# Designing a minibinder for the CheY-P phosphatase CheX

The target was the CheY-P phosphatase CheX from *Rubripirellula obstinata*.

Target sequence: MTLCIDTETTVIDSIDESIREVFEMMADAVLVREGERCRVTNNQYKIDAATNGISVVMGLTGGLKGSVSLSMSDEAAMRWATALIDHQASEIDETVLDAIGELGNMVVGGAKRRLSDFALKMSLPSVIRVGVDGIAFPQSGSSIAVGYQYAGSTITVLTALQAHC

Starting binder sequence: PVNIEIYTRDGANEDTVPALIEFLLKFFENIPPGEKITVKFKSGNETVTFDAKKNDDDDDALFFLLLLSGDLEELFQ

The predicted pose of the binder on its target:
Amino acid sequence: MTLCIDTETTVIDSIDESIREVFEMMADAVLVREGERCRVTNNQYKIDAATNGISVVMGLTGGLKGSVSLSMSDEAAMRWATALIDHQASEIDETVLDAIGELGNMVVGGAKRRLSDFALKMSLPSVIRVGVDGIAFPQSGSSIAVGYQYAGSTITVLTALQAHC
Amino acid sequence: PVNIEIYTRDGANEDTVPALIEFLLKFFENIPPGEKITVKFKSGNETVTFDAKKNDDDDDALFFLLLLSGDLEELFQ
């Protein structure tokens, strides 16, 4: 029991360190944690196109198996693209979505480096845009949700690991 | 109506397509009956669009048949 919890905590902490570093380095931004870590199931985390309809999802394999996703608003995604590559957009376009793909690569890649004992392999990022309110975000198994304030809204990181005990 | 747009880079690793298929199947399970569904897949310059209507019996079957046609696999190759 404690060993599985220690692994999950280690992964979540590694992602937390990575996302803070990425935003500091690439966007000159200090992310502010919102609330506590929350364990969620598939039907407890909702995507709302007005507040968090942009997601990047990456799979993990190797010494552990799971997925990591980052969900955010259109405004947060556009602000990130401005910070990363000086791209000014008034609506989501392919350049913004490419920048969100790179955000996924940097955050998960940074976490992977911090988790070298697991010899992880990560998938290419899939950037997903949803135009519907209130649909449950699909995930494998239980997830831990962590929120970060950016650009006036929340970026939510969902981490789902397969249970290995 | 539900509109889902999925963007990925040209060239996929061995985990990309299976992860997307699993994600989409779970997504469609959560869609209420009677909804119209549009899924757009973009990879580089290629775009594939699936249109369907969720009903009680066979929306998942129709979507599954389109995936079995292999069009999704070609898009990400």
């Amino acid at each position: 029991m404690t060993l599985c919890i220690d692994t999950e905590t280690t992964v979540i902490d590694s992602i937390d360190e990575s996302i803070r570093e990425v935003f500091e380095m690439m966007a000159d931004a200090v992310l502010v944690r919102e609330g506590e870590r929350c364990r969620v199931t598939n039907n407890q985390y909702k995507i709302d196109a007005a507040t968090n309809g942009i997601s990047v999802v990456m799979g993990l394999t190797g010494g552990l198996k799971g997925s990591v996703s980052l969900s955010m608003s259109d405004e947060a995604a556009m602000r990130w693209a401005t910070a990363l590559i000086d791209h000014q957009a008034s609506e989501i376009d392919e350049t913004v979505l490419d920048a969100i793909g790179e955000l996924g690569n940097m955050v998960v890649g940074g976490a992977k480096r911090r988790l070298s004992d697991f010899a992880l392999k990560m998938s290419l990022p899939s950037v997903i845009r949803v135009g519907v309110d209130g649909i449950a975000f699909p995930q494998s198994g239980s997830s831990i949700a962590v929120g970060y304030q950016y650009a006036g809204s929340t970026i939510t990181v969902l981490t789902a690991l397969q249970a290995h005990c | 109506p539900v509109n889902i747009e999925i963007y990925t880079r040209d060239g996929a690793n061995e985990d990309t397509v299976p992860a997307l298929i699993e994600f989409l199947l779970k997504f469609f399970e959560n869609i209420p009956p009677g909804e119209k569904i549009t899924v757009k897949f973009k990879s580089g310059n290629e775009t594939v669009t699936f249109d369907a209507k969720k009903n009680d019996d066979d929306d998942d079957a129709l979507f599954f048949l389109l995936l079995l046609s292999g069009d999704l696999e070609e898009l990400f190759q």

All structures, and all verdicts on whether an edit strengthened, weakened or maintained binding, came from computation rather than measurement.

## The first strand and its surroundings

The first design carried Ile6→Val and ranked level with the parent sequence, which was retained. In the binder's first strand, either side chain rested against target Ile128, suggesting that this hydrophobic contact could spare a methyl group.

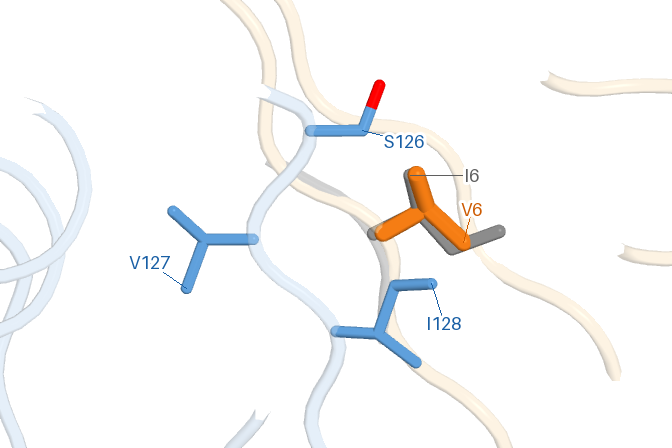
Ile6→Val near target Ser126, Val127 and Ile128, with the old side chain in gray, the new one in orange and target residues in blue. The close-ups each come from a single predicted structure, whose polar contacts are dashed; the description keeps to bonds found in a majority of the models.

Asn3→Glu left predicted binding essentially unchanged and was not kept. This strand position formed a backbone hydrogen bond with target Gly131 before and after the edit. Such a bond needs no particular side chain, which probably explained the tolerance.

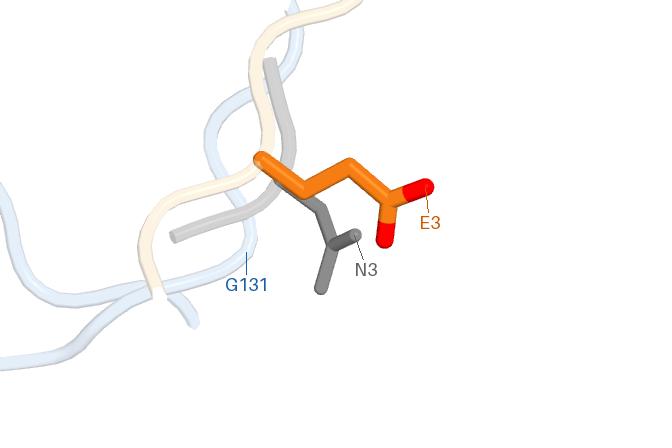
Asn3→Glu beside target Gly131.

A design combining Tyr7→Thr, Asp15→Glu and Lys26→Ile underperformed in silico and was dropped. In the parent sequence, Tyr7 lay against target Leu97 and paired its backbone with target Val127, while the helix residues Asp15 and Lys26 met target Ser123 and Pro138, respectively. The variant could not be placed reliably on the target, and no single edit could be blamed.

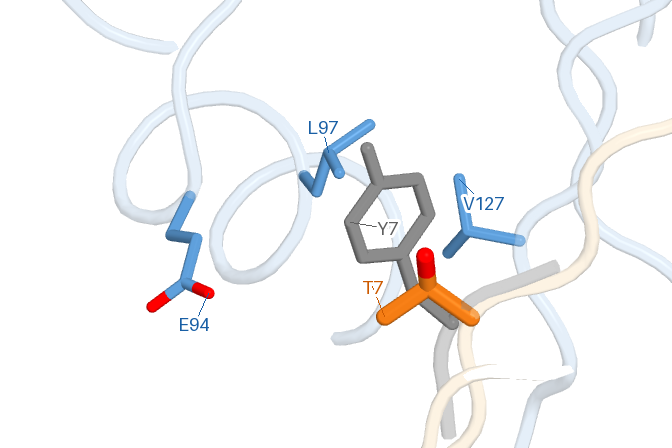
Tyr7→Thr with target Glu94, Leu97 and Val127.

## The first helix and the loop before it

Phe23→Tyr made an equivalent predicted binder, so the phenylalanine stayed. Both rings reached from the helix to target Ile128 and Phe137, but tyrosine exchanged a contact with target Pro138 for one with Val57. This hydrophobic patch apparently accommodated a hydroxyl group without rewarding it.

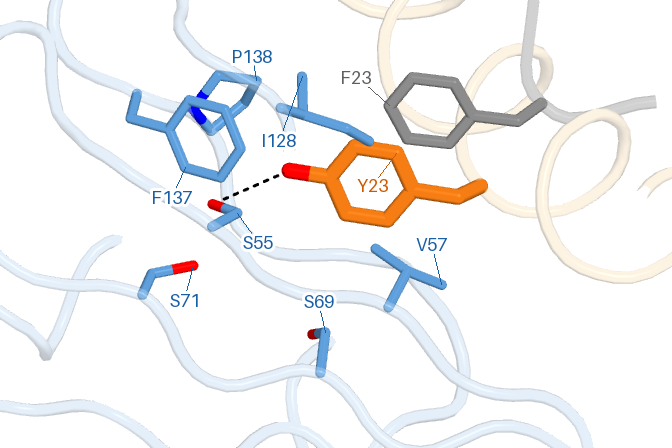
Phe23→Tyr among target Val57, Ile128, Phe137 and Pro138.

With Gly11→Phe, the design ranked about the same and was set aside. The loop glycine had only grazed target Leu124, and the new ring found no lasting partner. Binder Tyr7, Asp10 and Phe27 gained contacts with target Glu94, Leu124 and Ile47, respectively, but binder Glu14 lost its salt bridge to target Lys121.

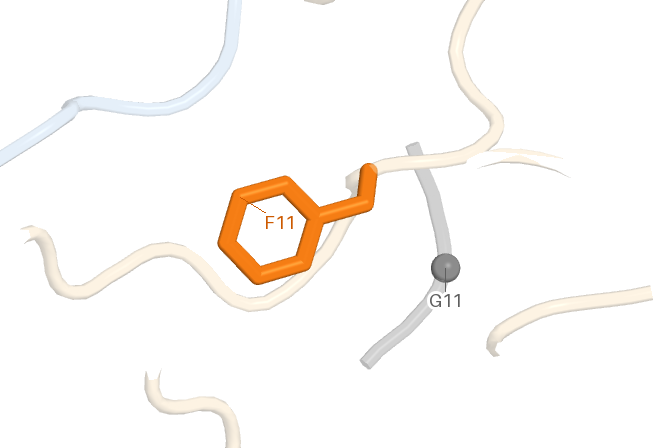
Gly11→Phe, with the old binder laid onto the new pose and no target residue close enough to draw.

Phe27→Ile was predicted to preserve binding and was not adopted. The helix phenylalanine had covered target Val130, Ile135 and Pro138, whereas isoleucine merely brushed the first two. The salt bridge from binder Glu14 to target Lys121 also disappeared. The contacts did not explain why these losses cost so little.

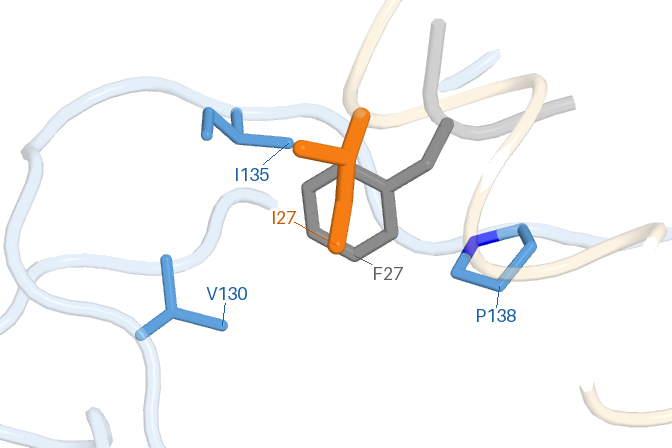
Phe27→Ile near target Val130, Ile135 and Pro138.

## Contacts along the strand and helix

Tyr7→Ile was predicted to diminish binding and was rejected. The tyrosine's contact with target Leu97 and backbone bond to target Val127 gave way to a complex too uncertain to interpret. Isoleucine and threonine both suit strands, yet both appeared in poorer designs, suggesting that this position needed the reach or flat face of the ring.

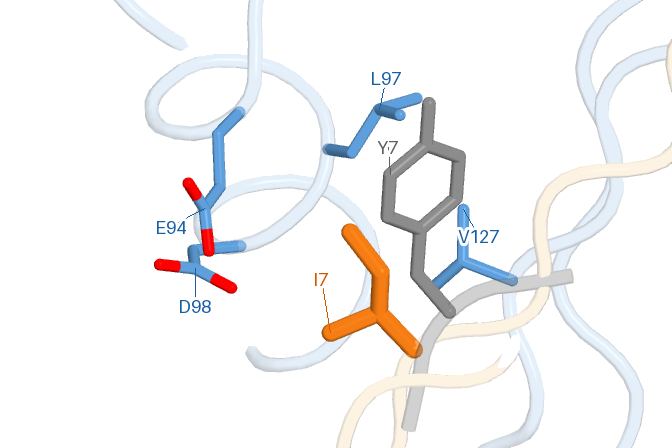
Tyr7→Ile with target Glu94, Leu97, Asp98 and Val127.

Together, Glu14→Trp, Leu20→Phe and Lys26→Tyr ranked worse, leaving the parent sequence in place. Loop residue Glu14 had formed a salt bridge with target Lys121, while on the helix Leu20 had skimmed target Ser126 and Lys26 had leaned on target Pro138. No dependable binding arrangement emerged for the variant. Added bulk or lost charge could have been responsible, but the edits were not separated.

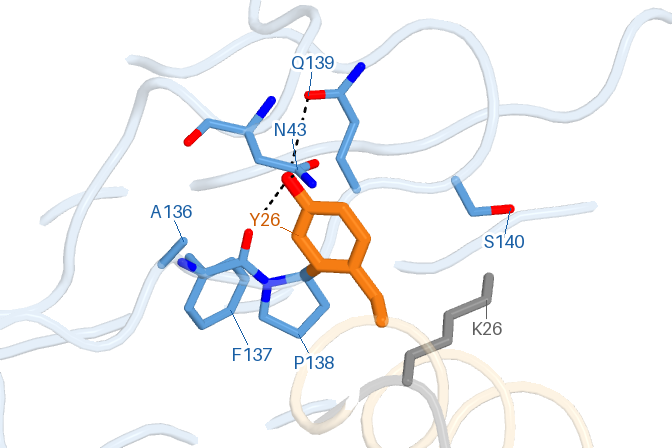
Lys26→Tyr beside target Asn43 and the loop from Ala136 to Ser140.

The design with Ala19→Phe outperformed the parent sequence in silico and replaced it. Alanine had made no persistent target contact, but the ring extended from the helix to target Val57, Met58, Gly59 and Ser67. Glycine leaves room on a strand's surface, and the ring probably helped by filling that space. Binder Thr8 also gained a hydrogen bond to target Ser126 and binder Phe27 reached target Ile47, although binder Lys26 lost contact with target Pro138.

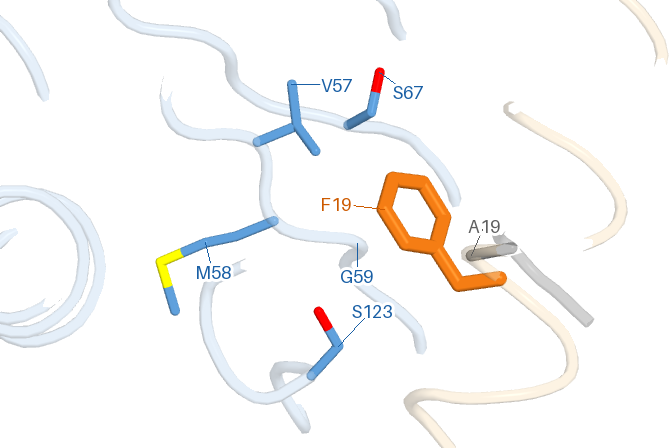
Ala19→Phe with target Val57, Met58, Gly59, Ser67 and Ser123.

## The strand beside target Ile128 and Arg129

Ile6→Val, now made alongside Phe19, was predicted to boost binding and was carried forward. Valine kept the contact with target Ile128, while binder Asn13 settled against target Ser123 and Leu124 and hydrogen-bonded to the backbone of target Met122. The same edit had been neutral earlier, so the smaller side chain may have helped the binder seat itself only once Phe19 was present.

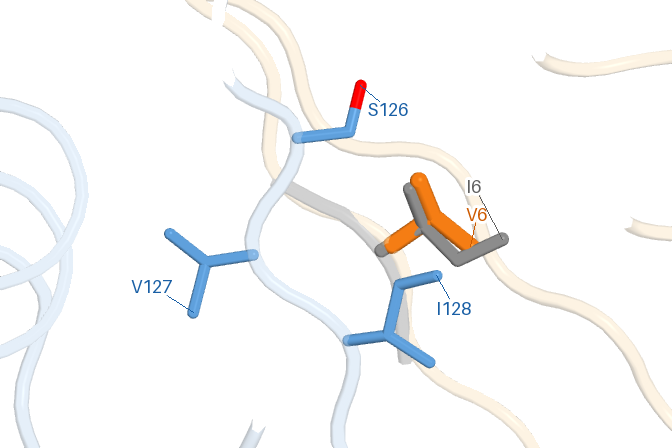
Ile6→Val beside target Ser126, Val127 and Ile128.

Glu5→Asp made no appreciable difference in silico, and the parent sequence stood. The shorter acid kept the strand's backbone bond to target Arg129 but lost the salt bridge to it. Binder Asn13 also slipped from target Ser123 and Leu124, and binder Lys26 lost a hydrogen bond to target Ser140. The salt bridge thus seemed dispensable.

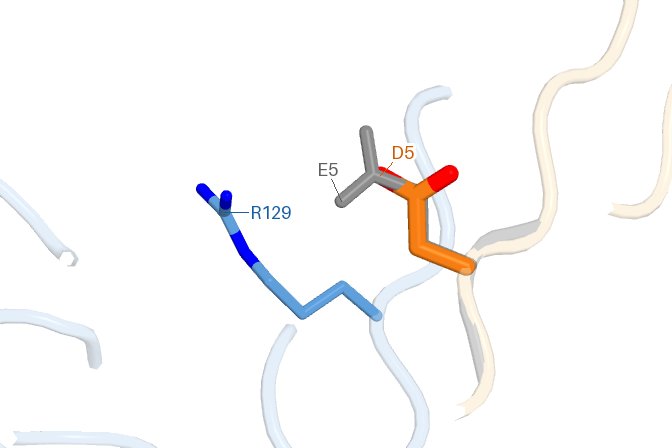
Glu5→Asp beside target Arg129.

## Contacts with the target's loops

Gly11→Lys, Asp15→Gln and Lys26→Asp together gave a poorer predicted binder, which was discarded. Lys11, like glycine, hardly met target Leu124, and Gln15 added target Lys121 to the existing Ser123 contact. Asp26 stayed against target Pro138 but left Gln139 and hydrogen-bonded to the backbone of Ser140. Binder Val2 gained target Ile135, but binder Thr8 lost target Leu124 and Ser126, and binder Phe27 lost target Ile47. Those losses may have mattered, though they could not be traced to one edit.

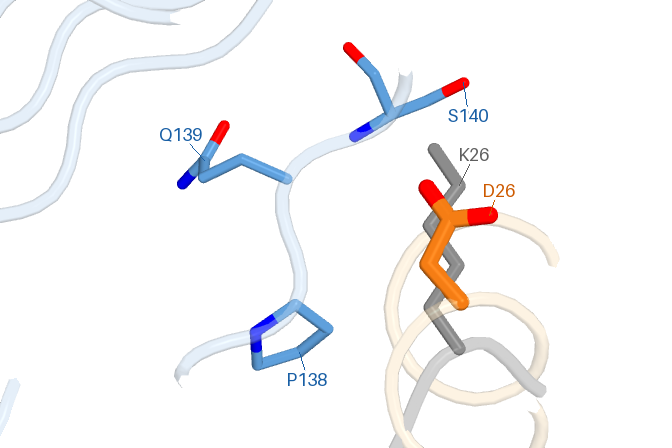
Lys26→Asp beside target Pro138, Gln139 and Ser140.

The combination of Val6→Glu, Thr8→His and Asn30→Trp ranked far worse and was abandoned. On the strand, Val6 had met target Ile128, and Thr8 had contacted target Leu124 and hydrogen-bonded to Ser126. On the helix, Asn30 had bonded to the backbone of target Ala136. The variant had no trustworthy placement. A charge beside a hydrophobic partner, or bulky rings replacing small hydrogen-bonding groups, could each have contributed.

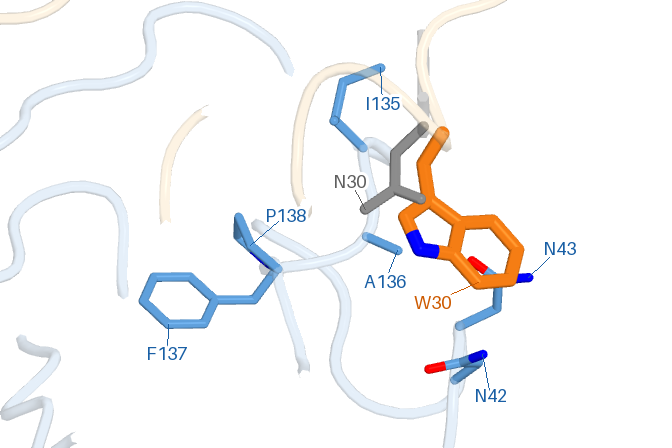
Asn30→Trp near target Asn42, Asn43 and Ile135 to Pro138, with the variant laid onto the earlier design's pose.

A design with Glu5→Asp, Asp10→Lys and Asp15→Gln was a far better predicted binder and became the parent sequence. Asp5 again kept only the backbone bond to target Arg129, and loop residue Lys10, like the aspartate, scarcely reached target Leu124. Gln15 spread across target Lys121, Met122 and Ser123, where aspartate had met only Ser123, and binder Ile4 gained a contact with target Val130.

The longer, neutral glutamine may have fitted this target loop better, and removing negative charge may have helped near target Asp98 and Glu102. Still, Gln15 had also appeared in a poorer design and Asp5 alone had been neutral, so the credit belonged to the combination.

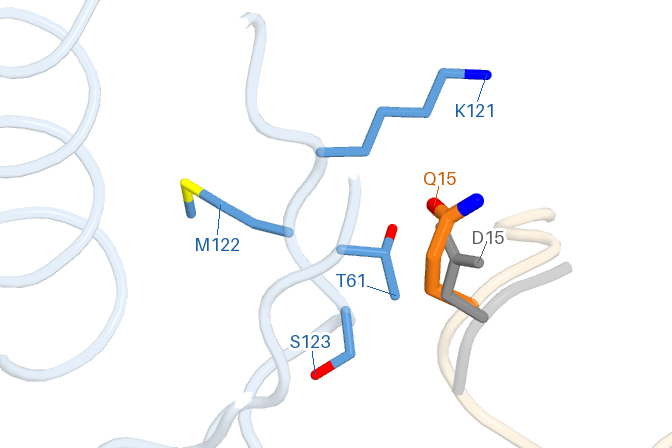
Asp15→Gln with target Thr61, Lys121, Met122 and Ser123.

## The two ends of the first helix and their loops

Arg9→Lys ranked on a par with the parent sequence, which kept its arginine. From the loop, arginine had formed salt bridges with target Asp98 and Glu102, whereas lysine bridged to Glu102 and simply touched Asp98. Binder Ile4 lost target Val130, and binder Lys26 lost its bond to target Ser140. Either positive side chain seemed adequate for this acidic patch.

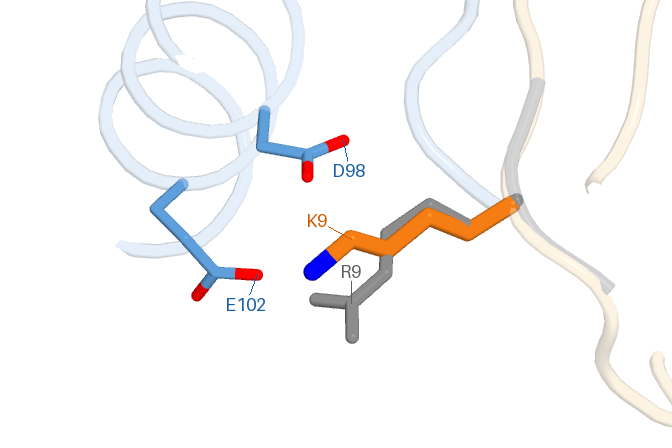
Arg9→Lys with target Asp98 and Glu102.

Thr16→Tyr underperformed severely in silico and was not retained. Early in the helix, threonine had nestled against target Leu124 and hydrogen-bonded to its backbone. Tyrosine instead touched target Ser123 and bonded to Ser126. Binder Thr8 lost its own bond to Ser126, binder Asn13 its bond to target Met122, and binder Ile4 its contact with target Val130. The ring was probably too large for this closely fitted polar network.

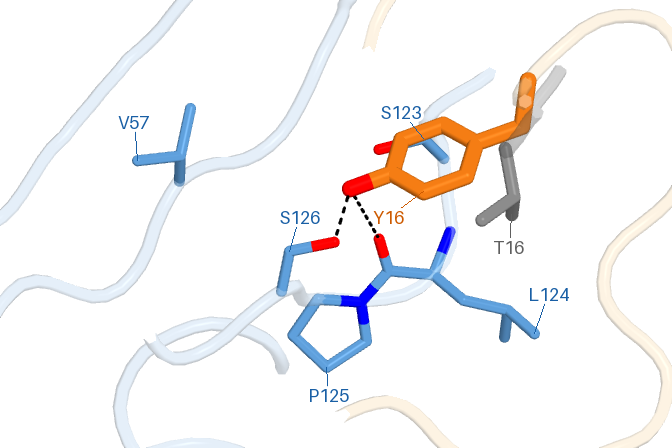
Thr16→Tyr with target Val57 and Ser123 to Ser126.

With Ile31→Lys, predicted binding diminished, so the isoleucine remained. It had only lightly touched target Ile135 from the loop after the helix, and lysine made no stable target contact. Binder Phe19 gained target Ser123, but binder Phe27 lost target Ile47 and Val130, and binder Asn30 lost its bond to the backbone of target Ala136. The hydrophobic isoleucine may have held these neighbors in position.

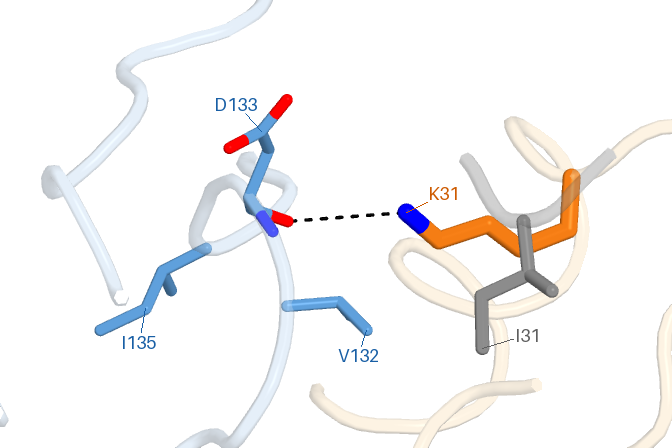
Ile31→Lys near target Val132, Asp133 and Ile135.

Glu14→His left the ranking much as it was and was not taken up. In this parent sequence, Glu14 no longer bridged to target Lys121, and histidine found no regular partner either, so there was apparently little to lose. Elsewhere, binder Glu22 gained a hydrogen bond to target Gln162.

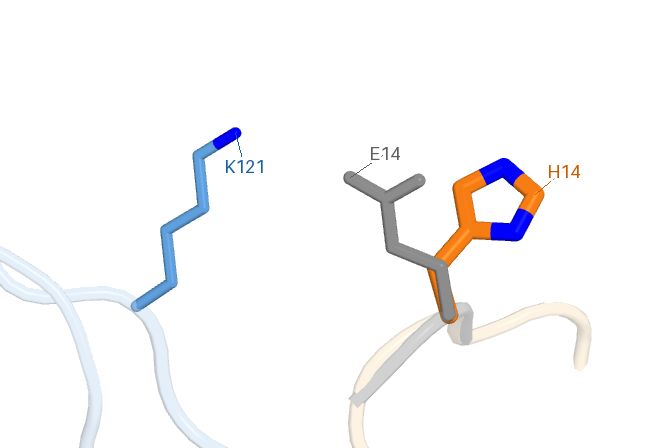
Glu14→His near target Lys121.

## The complete interface

The best design overall carried Glu5→Asp, Ile6→Val, Asp10→Lys, Asp15→Gln and Ala19→Phe. It ranked far better than the starting binder, and its interface was predicted with confidence.

Final binder sequence: PVNIDVYTRKGANEQTVPFLIEFLLKFFENIPPGEKITVKFKSGNETVTFDAKKNDDDDDALFFLLLLSGDLEELFQ

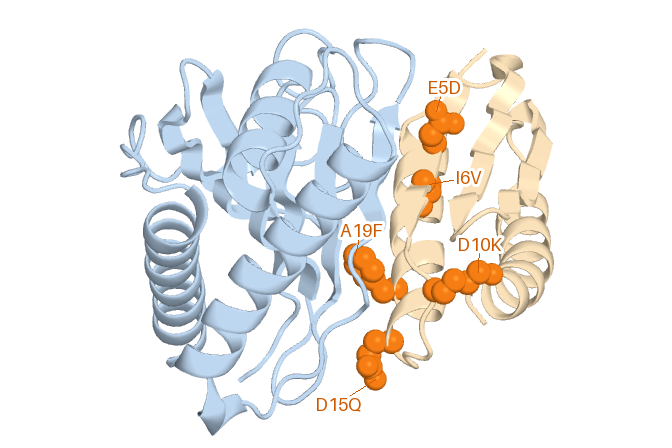
The whole final complex, with the target in pale blue, the binder in pale orange and side chains that differ from the start as orange spheres.

The predictions favored a binder strand that paired through the backbone at positions 3, 5 and 7 with target Gly131, Arg129 and Val127. Positions 3 and 5 tolerated the polar replacements tried, whereas position 6 suited a compact hydrophobic residue against target Ile128, and position 7 favored tyrosine against target Leu97. Position 9 accepted either arginine or lysine opposite target Asp98 and Glu102.

On the helix, they favored phenylalanine at 19 over target Val57 and Gly59, and accepted either phenylalanine or tyrosine at 23 against target Ile128 and Phe137. Phe27 covered the neighboring hydrophobic patch, although isoleucine was tolerated earlier on. Modestly sized polar residues, binder Thr8, Asn13, Gln15 and Thr16, fitted the target segment from Lys121 to Ser126, and binder Asn30 bonded to target Ala136. Gln15 and Lys10 were supported only in combination with Asp5.

The predictions argued against replacing Tyr7 with a smaller branched residue, putting a large ring at 16, or exchanging the hydrophobic residue at 31 for lysine. Charge at 6, bulk at 8, 20 or 30, and replacement of Lys26 also called for caution, though each was tested only alongside other edits.